Nanobody substitutions against a DUF2750 domain-containing protein from Pseudomonas morbosilactucae

Target sequence: MTAHPQKLHNLLQMAPEARLDYFIRKIADFEVVWALVDAQGHLARGLDRSSVPFWPEEAIATLCACGPWQGFSAQPMVVTDFLARCPGLQVEVFPVPDQPGLRPDMAELVQQIREELAQYE

Starting nanobody: QVQLVESGGGSVQAGGSLRLSCAASGSISSFRTMGWFRQAPGKEREGVAALLVRSGLTYYANSVKGRFTVSLDNAKNTVYLQMNSLKPEDTALYYCAASLRLPSYGDLNGPYDYWGQGTQVTVSA

Folding the sequences together gives this model.
């Protein structure tokens, strides 16, 4: 539950591809994804307004509530609700303050998450 | 089939505390959600608190936020509801429930597959 400072530092330093792999494993294991929402409950969007960022952990999402997302709050979403939204959006996976996240092919992302979920039955 | 058995109910004066327990007859690892409901005489049953088993994430009805805490002891296959600062309006029959499915987050009324028989909580003024 509590994120360790060394863990957070290591995660923030990972390459985007490693952050995508971590995201998939973590949300399949815990069955929860984290978004940022404004005071009205609207989801944060990427700088180009075409993507929606998501994070594997609350602490990470909270650290990323800065810059264009200043004042946003972390909000959980059950992984099945997340998957139901995927056909209608482009996800930006696990951006960090210094580096954007990957914007994967959404069909591939969904497939990878479903495969990972099957390992946890 | 897994059975859920509640205990810890009783009578208490307003401002007091009680801890309800819900023991499962088998492993709770197959459950995705466990929750607590209550029903007062003449009222509809309402969701009180829920816990997502794998993440430990919890959510509560607005009427009990800050006063009630749901928790899980995997080793004992037991879910608890700690009820503090009890009020007369908390008087109800309290039920434990479990689901094999993930509801939408915050949905206290999602379908539950297994139910206990309930334990009475009475709070006097």
């Amino acid at each position: 539950m509590t994120a360790h400072p060394q863990k957070l530092h290591n995660l923030l330093q990972m390459a985007p591809e490693a952050r995508l792999d971590y995201f998939i494993r973590k949300i399949a294991d815990f069955e929860v994804v984290w978004a940022l929402v404004d005071a009205q409950g609207h989801l944060a969007r990427g700088l180009d307004r075409s993507s929606v960022p998501f994070w594997p952990e609350e602490a990470i999402a909270t650290l990323c509530a800065c810059g264009p997302w200043q004042g946003f709050s972390a909000q959980p979403m059950v992984v099945t609700d997340f998957l139901a939204r995927c056909p209608g959006l482009q996800v930006e996976v696990f951006p960090v303050p210094d580096q954007p996240g990957l914007r994967p092919d959404m069909a591939e992302l969904v497939q990878q998450i479903r495969e990972e979920l099957a390992q946890y039955e | 089939q897994v059975q859920l058995v509640e205990s810890g109910g009783g009578s208490v004066q307003a401002g007091g505390s009680l801890r309800l327990s819900c023991a499962a007859s088998g492993s709770i690892s197959s459950f995705r959600t466990m929750g607590w409901f209550r029903q007062a005489p003449g009222k509809e049953r309402e969701g009180v608190a829920a816990l997502l088993v794998r993440s430990g994430l919890t959510y509560y009805a607005n009427s009990v936020k800050g006063r009630f805490t749901v928790s899980l002891d995997n080793a004992k296959n037991t879910v608890y509801l700690q009820m503090n600062s009890l009020k007369p309006e908390d008087t109800a029959l309290y039920y434990c429930a479990a689901s094999l499915r993930l509801p939408s987050y915050g949905d206290l009324n999602g379908p539950y597959d297994y139910w206990g028989q309930g334990t009475q909580v009475t709070v006097s003024a």

The site on the target combines acidic D29, E31 and D81 with nonpolar and aromatic residues including F30, V32, P76, V78 and Y120. In the starting binder, R32 of CDR1 forms a salt bridge with target E31. In CDR2, R54 pairs with target D29, S55 lies against F30 and V32, and L57 against V32 and P76. In CDR3, L102 rests on target E31 and V78, S104 hydrogen-bonds to D81, and Y105 covers P76 and V78.

Numbering is sequential along each chain, not by an antibody scheme. All structures and outcomes here are computed predictions, untested by experiment. Each candidate is compared with the parent sequence, the best design so far.

R32S with R54Q scores far below the starting sequence. The arginines supply salt bridges to target E31 and D29, and R54 also hydrogen-bonds to the D29 backbone and leans on E31 and Y120. With neutral replacements the binder has no reliable placement, suggesting that this acidic patch needs positive charge at one or both positions.

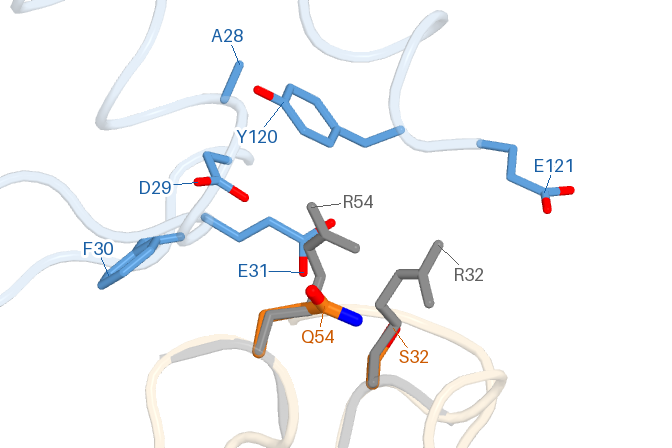
R32S and R54Q overlaid on the parent pose near target D29, E31 and Y120, with old side chains gray, new ones orange and target residues blue. Each close-up shows one of several predicted models, with close polar atoms joined by dashes; the text counts only contacts that most of the models share.

S55F is strongly disfavored by the calculation. The parent's serine fits against target F30 and V32, whereas the candidate yields no trustworthy complex. Although those neighbors are hydrophobic, there may be no room for a rigid ring beside them.

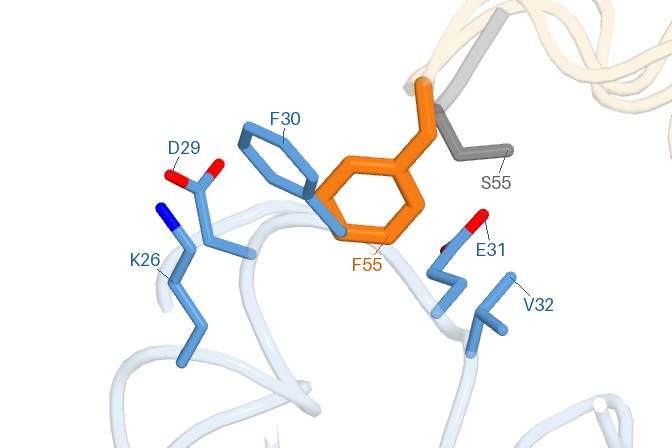
S55F overlaid on the parent pose, beside target F30, E31 and V32.

L100D leaves computed binding about the same. Neither leucine nor aspartate at this CDR3 position keeps a contact with the target, which may be why the added charge matters little. The parent sequence stays.

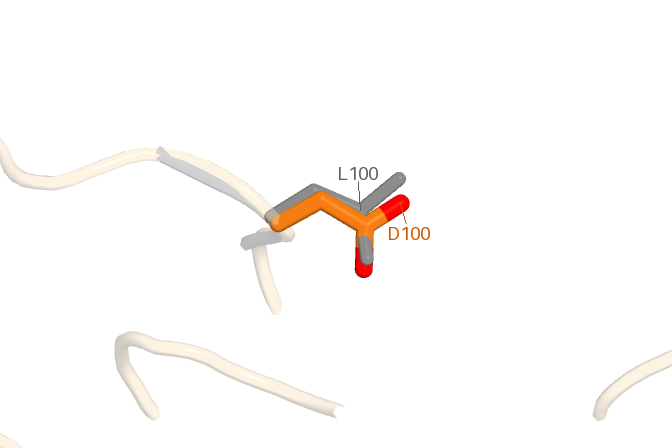
L100D, with no target residue close enough to draw.

With R32P and L102Y, computed binding goes down sharply. The parent's salt bridge to target E31 and its leucine packing against E31 and V78 give way to an uncertain pose. Proline removes a charge and restricts the backbone, while tyrosine needs more space than leucine; either could be responsible.

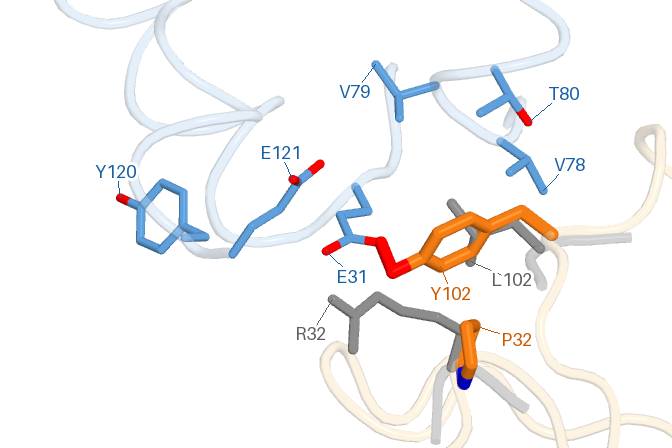
R32P and L102Y near target E31, V78 and Y120.

L52I with S104R is predicted to weaken binding greatly. Binder L52, in CDR2, only grazes target V32 and V78, while S104 hydrogen-bonds to D81. Arginine could in principle pair with that aspartate, yet no dependable pose emerges. It may be too long for the space, though the branching of isoleucine could also interfere.

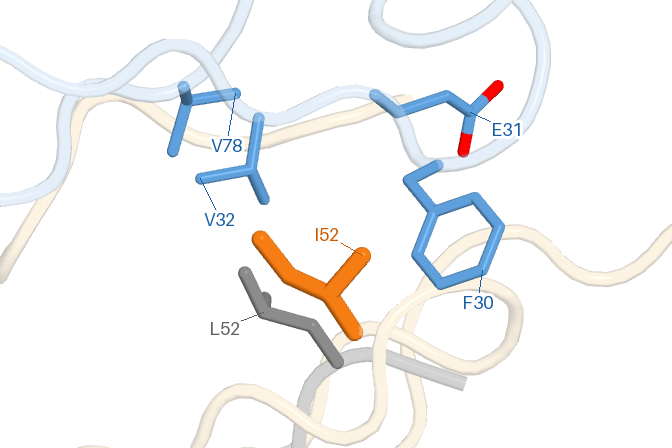
L52I near target F30, V32 and V78.

R54E with S104A also falls far below the parent, and its placement is unresolved. Glutamate puts negative charge where arginine pairs with target D29, and alanine lacks the hydroxyl that bonds to D81. Repulsion and the missing hydrogen bond are both plausible causes.

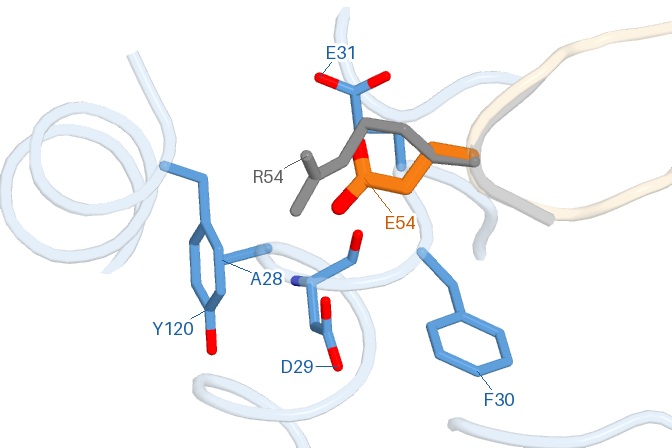
R54E overlaid on the parent pose, near target D29, E31 and Y120.

L52D with S104M is heavily disfavored, with no well-defined complex. Aspartate brings a charge to where leucine brushes the nonpolar target residues V32 and V78, and methionine cannot donate serine's hydrogen bond to D81. Both look like poor chemical matches, but their effects cannot be separated.

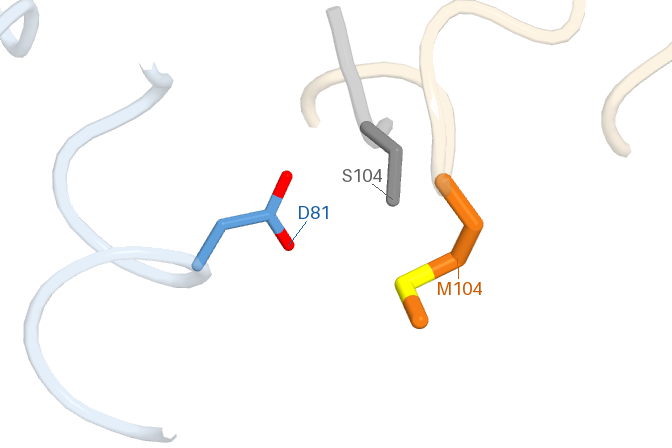
S104M overlaid on the parent pose, beside target D81.

F31L with T33N is predicted to strengthen binding. Neither CDR1 position holds a consistent target contact before or after, so the contacts do not explain the gain. They flank binder R32 and might influence how the loop presents it. Both substitutions enter the parent sequence.

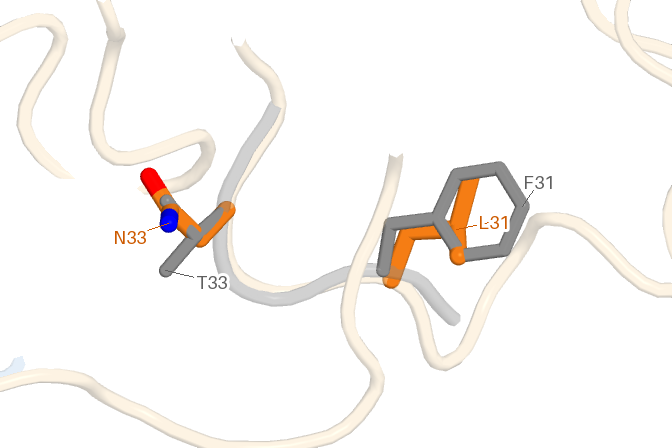
F31L and T33N, with no target residue close enough to draw.

S55M scores far below this new parent. The serine now sits lightly against target F30 and V32, and with methionine the binder cannot be placed with confidence. Together with S55F, this suggests that large hydrophobic side chains suit the position poorly, even when flexible.

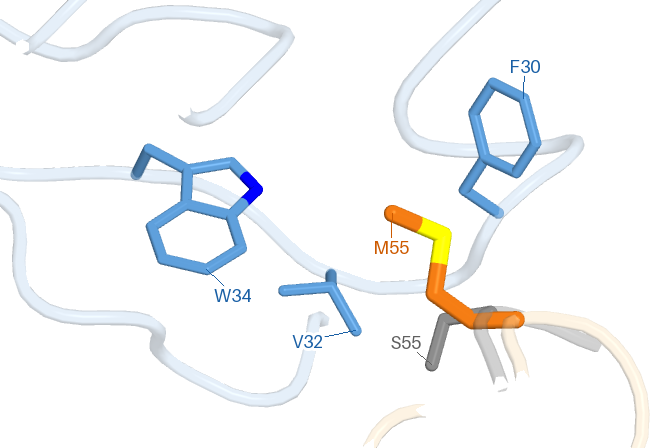
S55M near target F30, V32 and W34.

For P103F with Y105S, computed binding goes down. Binder F103 only skims target V78 and T80, much as proline skims V78. S105 makes side-chain and backbone hydrogen bonds with target D81, and binder S55 settles against V32, but the tyrosine's packing against P76 is gone. The new polar contacts may not repay the loss of the ring, although P103F could share the blame.

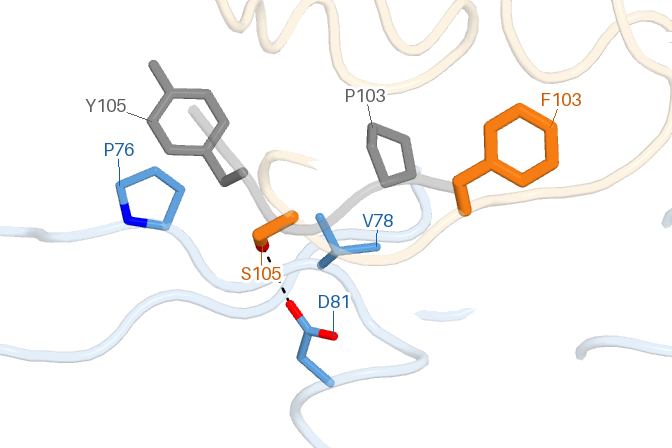
P103F and Y105S near target P76, V78 and D81.

L100D, now on the parent carrying L31 and N33, again makes no appreciable difference to the calculation. Neither side chain engages the target steadily, and the substitution is not kept.

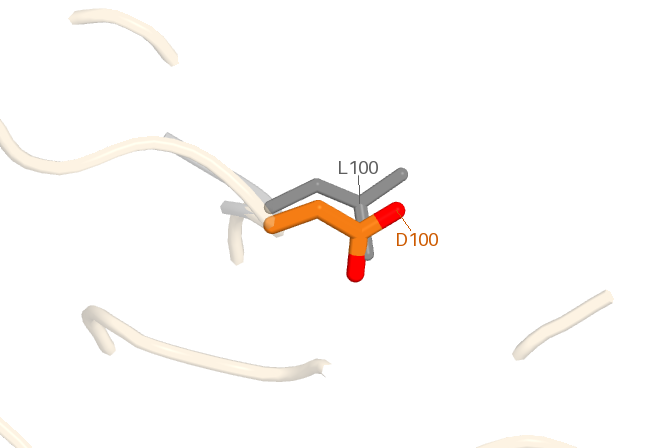
L100D, with no target residue within drawing range.

S55Q with P103F scores about level with the parent. Binder Q55 hydrogen-bonds to the backbone of target F30 and presses against F30 and V32, while R54 loses its packing against E31. Position 103 still only brushes target V78. Gains and losses may cancel, and the parent stays. Glutamine is similar in size to methionine, so size alone seems not to govern position 55; a polar group that bonds to the target backbone may make the extra length acceptable.

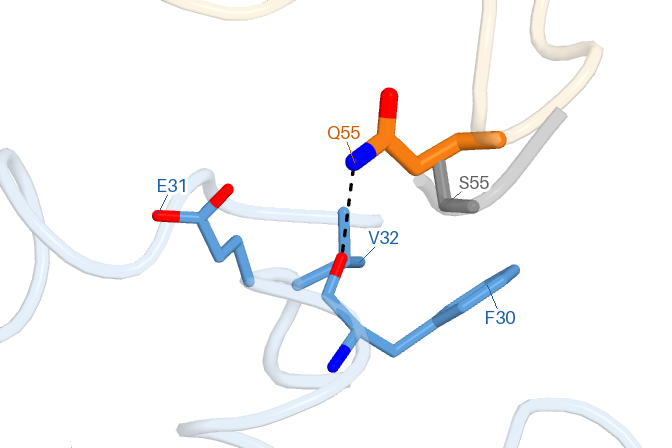
S55Q beside target F30, E31 and V32.

L102V with S104A is predicted to weaken binding severely, and no reliable pose remains. Valine has less reach than the leucine spanning target E31 and V78, and alanine gives up the hydrogen bond to D81. Even modest trimming seems costly here, though the pair does not show which loss matters more.

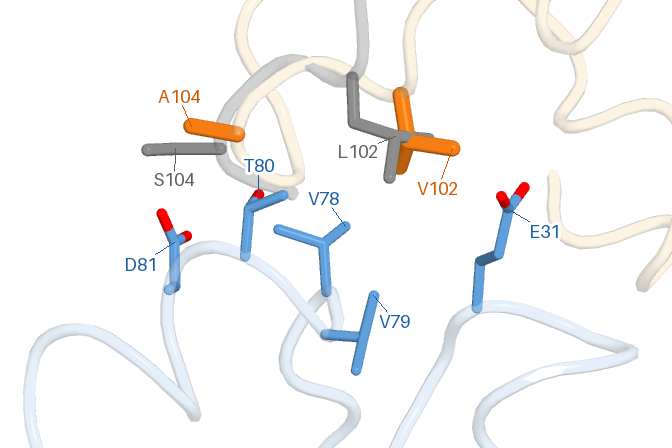
L102V and S104A near target E31, V78 and D81.

P103G is favored by the calculation and joins the parent sequence. Glycine, like proline, makes only glancing contact with target V78, but binder S55 gains packing against V32. Releasing proline's backbone constraint may let CDR3 relax and the binder seat better.

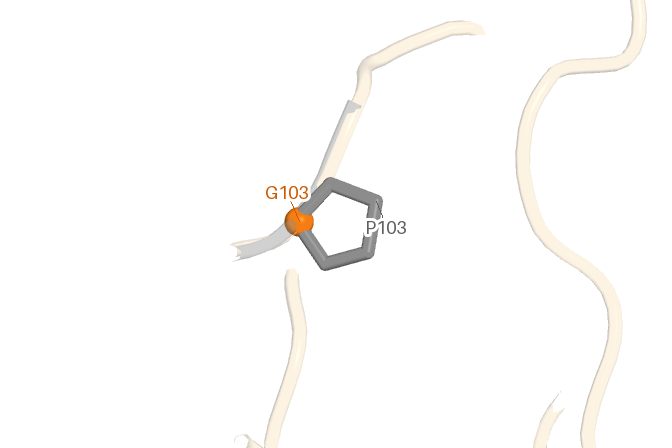
P103G, with no target residue close enough to draw.

With L100D and G103H, computed binding goes up, and both are kept. Position 100 still has no lasting target contact, and histidine, like glycine, only grazes target V78, so the contacts offer no explanation. The neutrality of L100D on earlier parents points toward histidine or the combination, but neither substitution is tested alone on this parent. Glycine's flexibility is apparently not required.

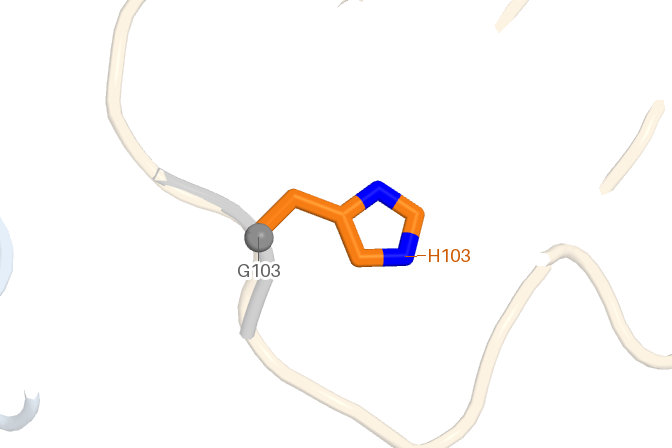
G103H, with no target residue within drawing range.

This candidate is the best overall. It carries F31L, T33N, L100D and P103H, scores far above the starting nanobody, and has a confidently predicted interface.

Final sequence: QVQLVESGGGSVQAGGSLRLSCAASGSISSLRNMGWFRQAPGKEREGVAALLVRSGLTYYANSVKGRFTVSLDNAKNTVYLQMNSLKPEDTALYYCAASDRLHSYGDLNGPYDYWGQGTQVTVSA

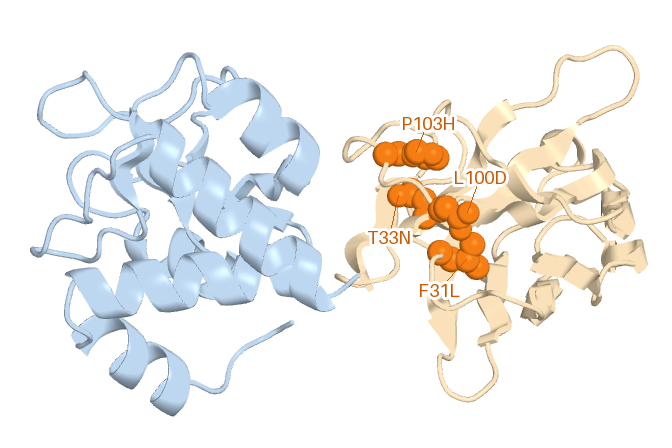
The whole final complex, with the target pale blue, the binder pale orange and side chains that differ from the start as orange spheres.

Against this target, the predictions favor a binder with arginines at 32 and 54 facing target E31 and D29, and a small hydrogen-bond donor, serine, at 104 facing D81. They favor nonpolar packing alongside these: binder L52 on target V78, L57 on V32, W34 and P76, L102 on E31 and V78, and the ring of Y105 on P76. Support for these positions comes from paired substitutions, and for L57 from the modelled contacts alone. Position 55 suits serine, and tolerates glutamine in the one pairing tried.

The calculation disfavors candidates that neutralize or reverse the arginine charges, put a large hydrophobic residue at 55, resize L102, replace L52 or S104, or remove the Y105 ring. The predicted gains come from keeping the contact residues and changing their loop neighbors, which touch the target little or not at all: L31 with N33 in CDR1, and in CDR3 either G103 or, better, H103 together with D100.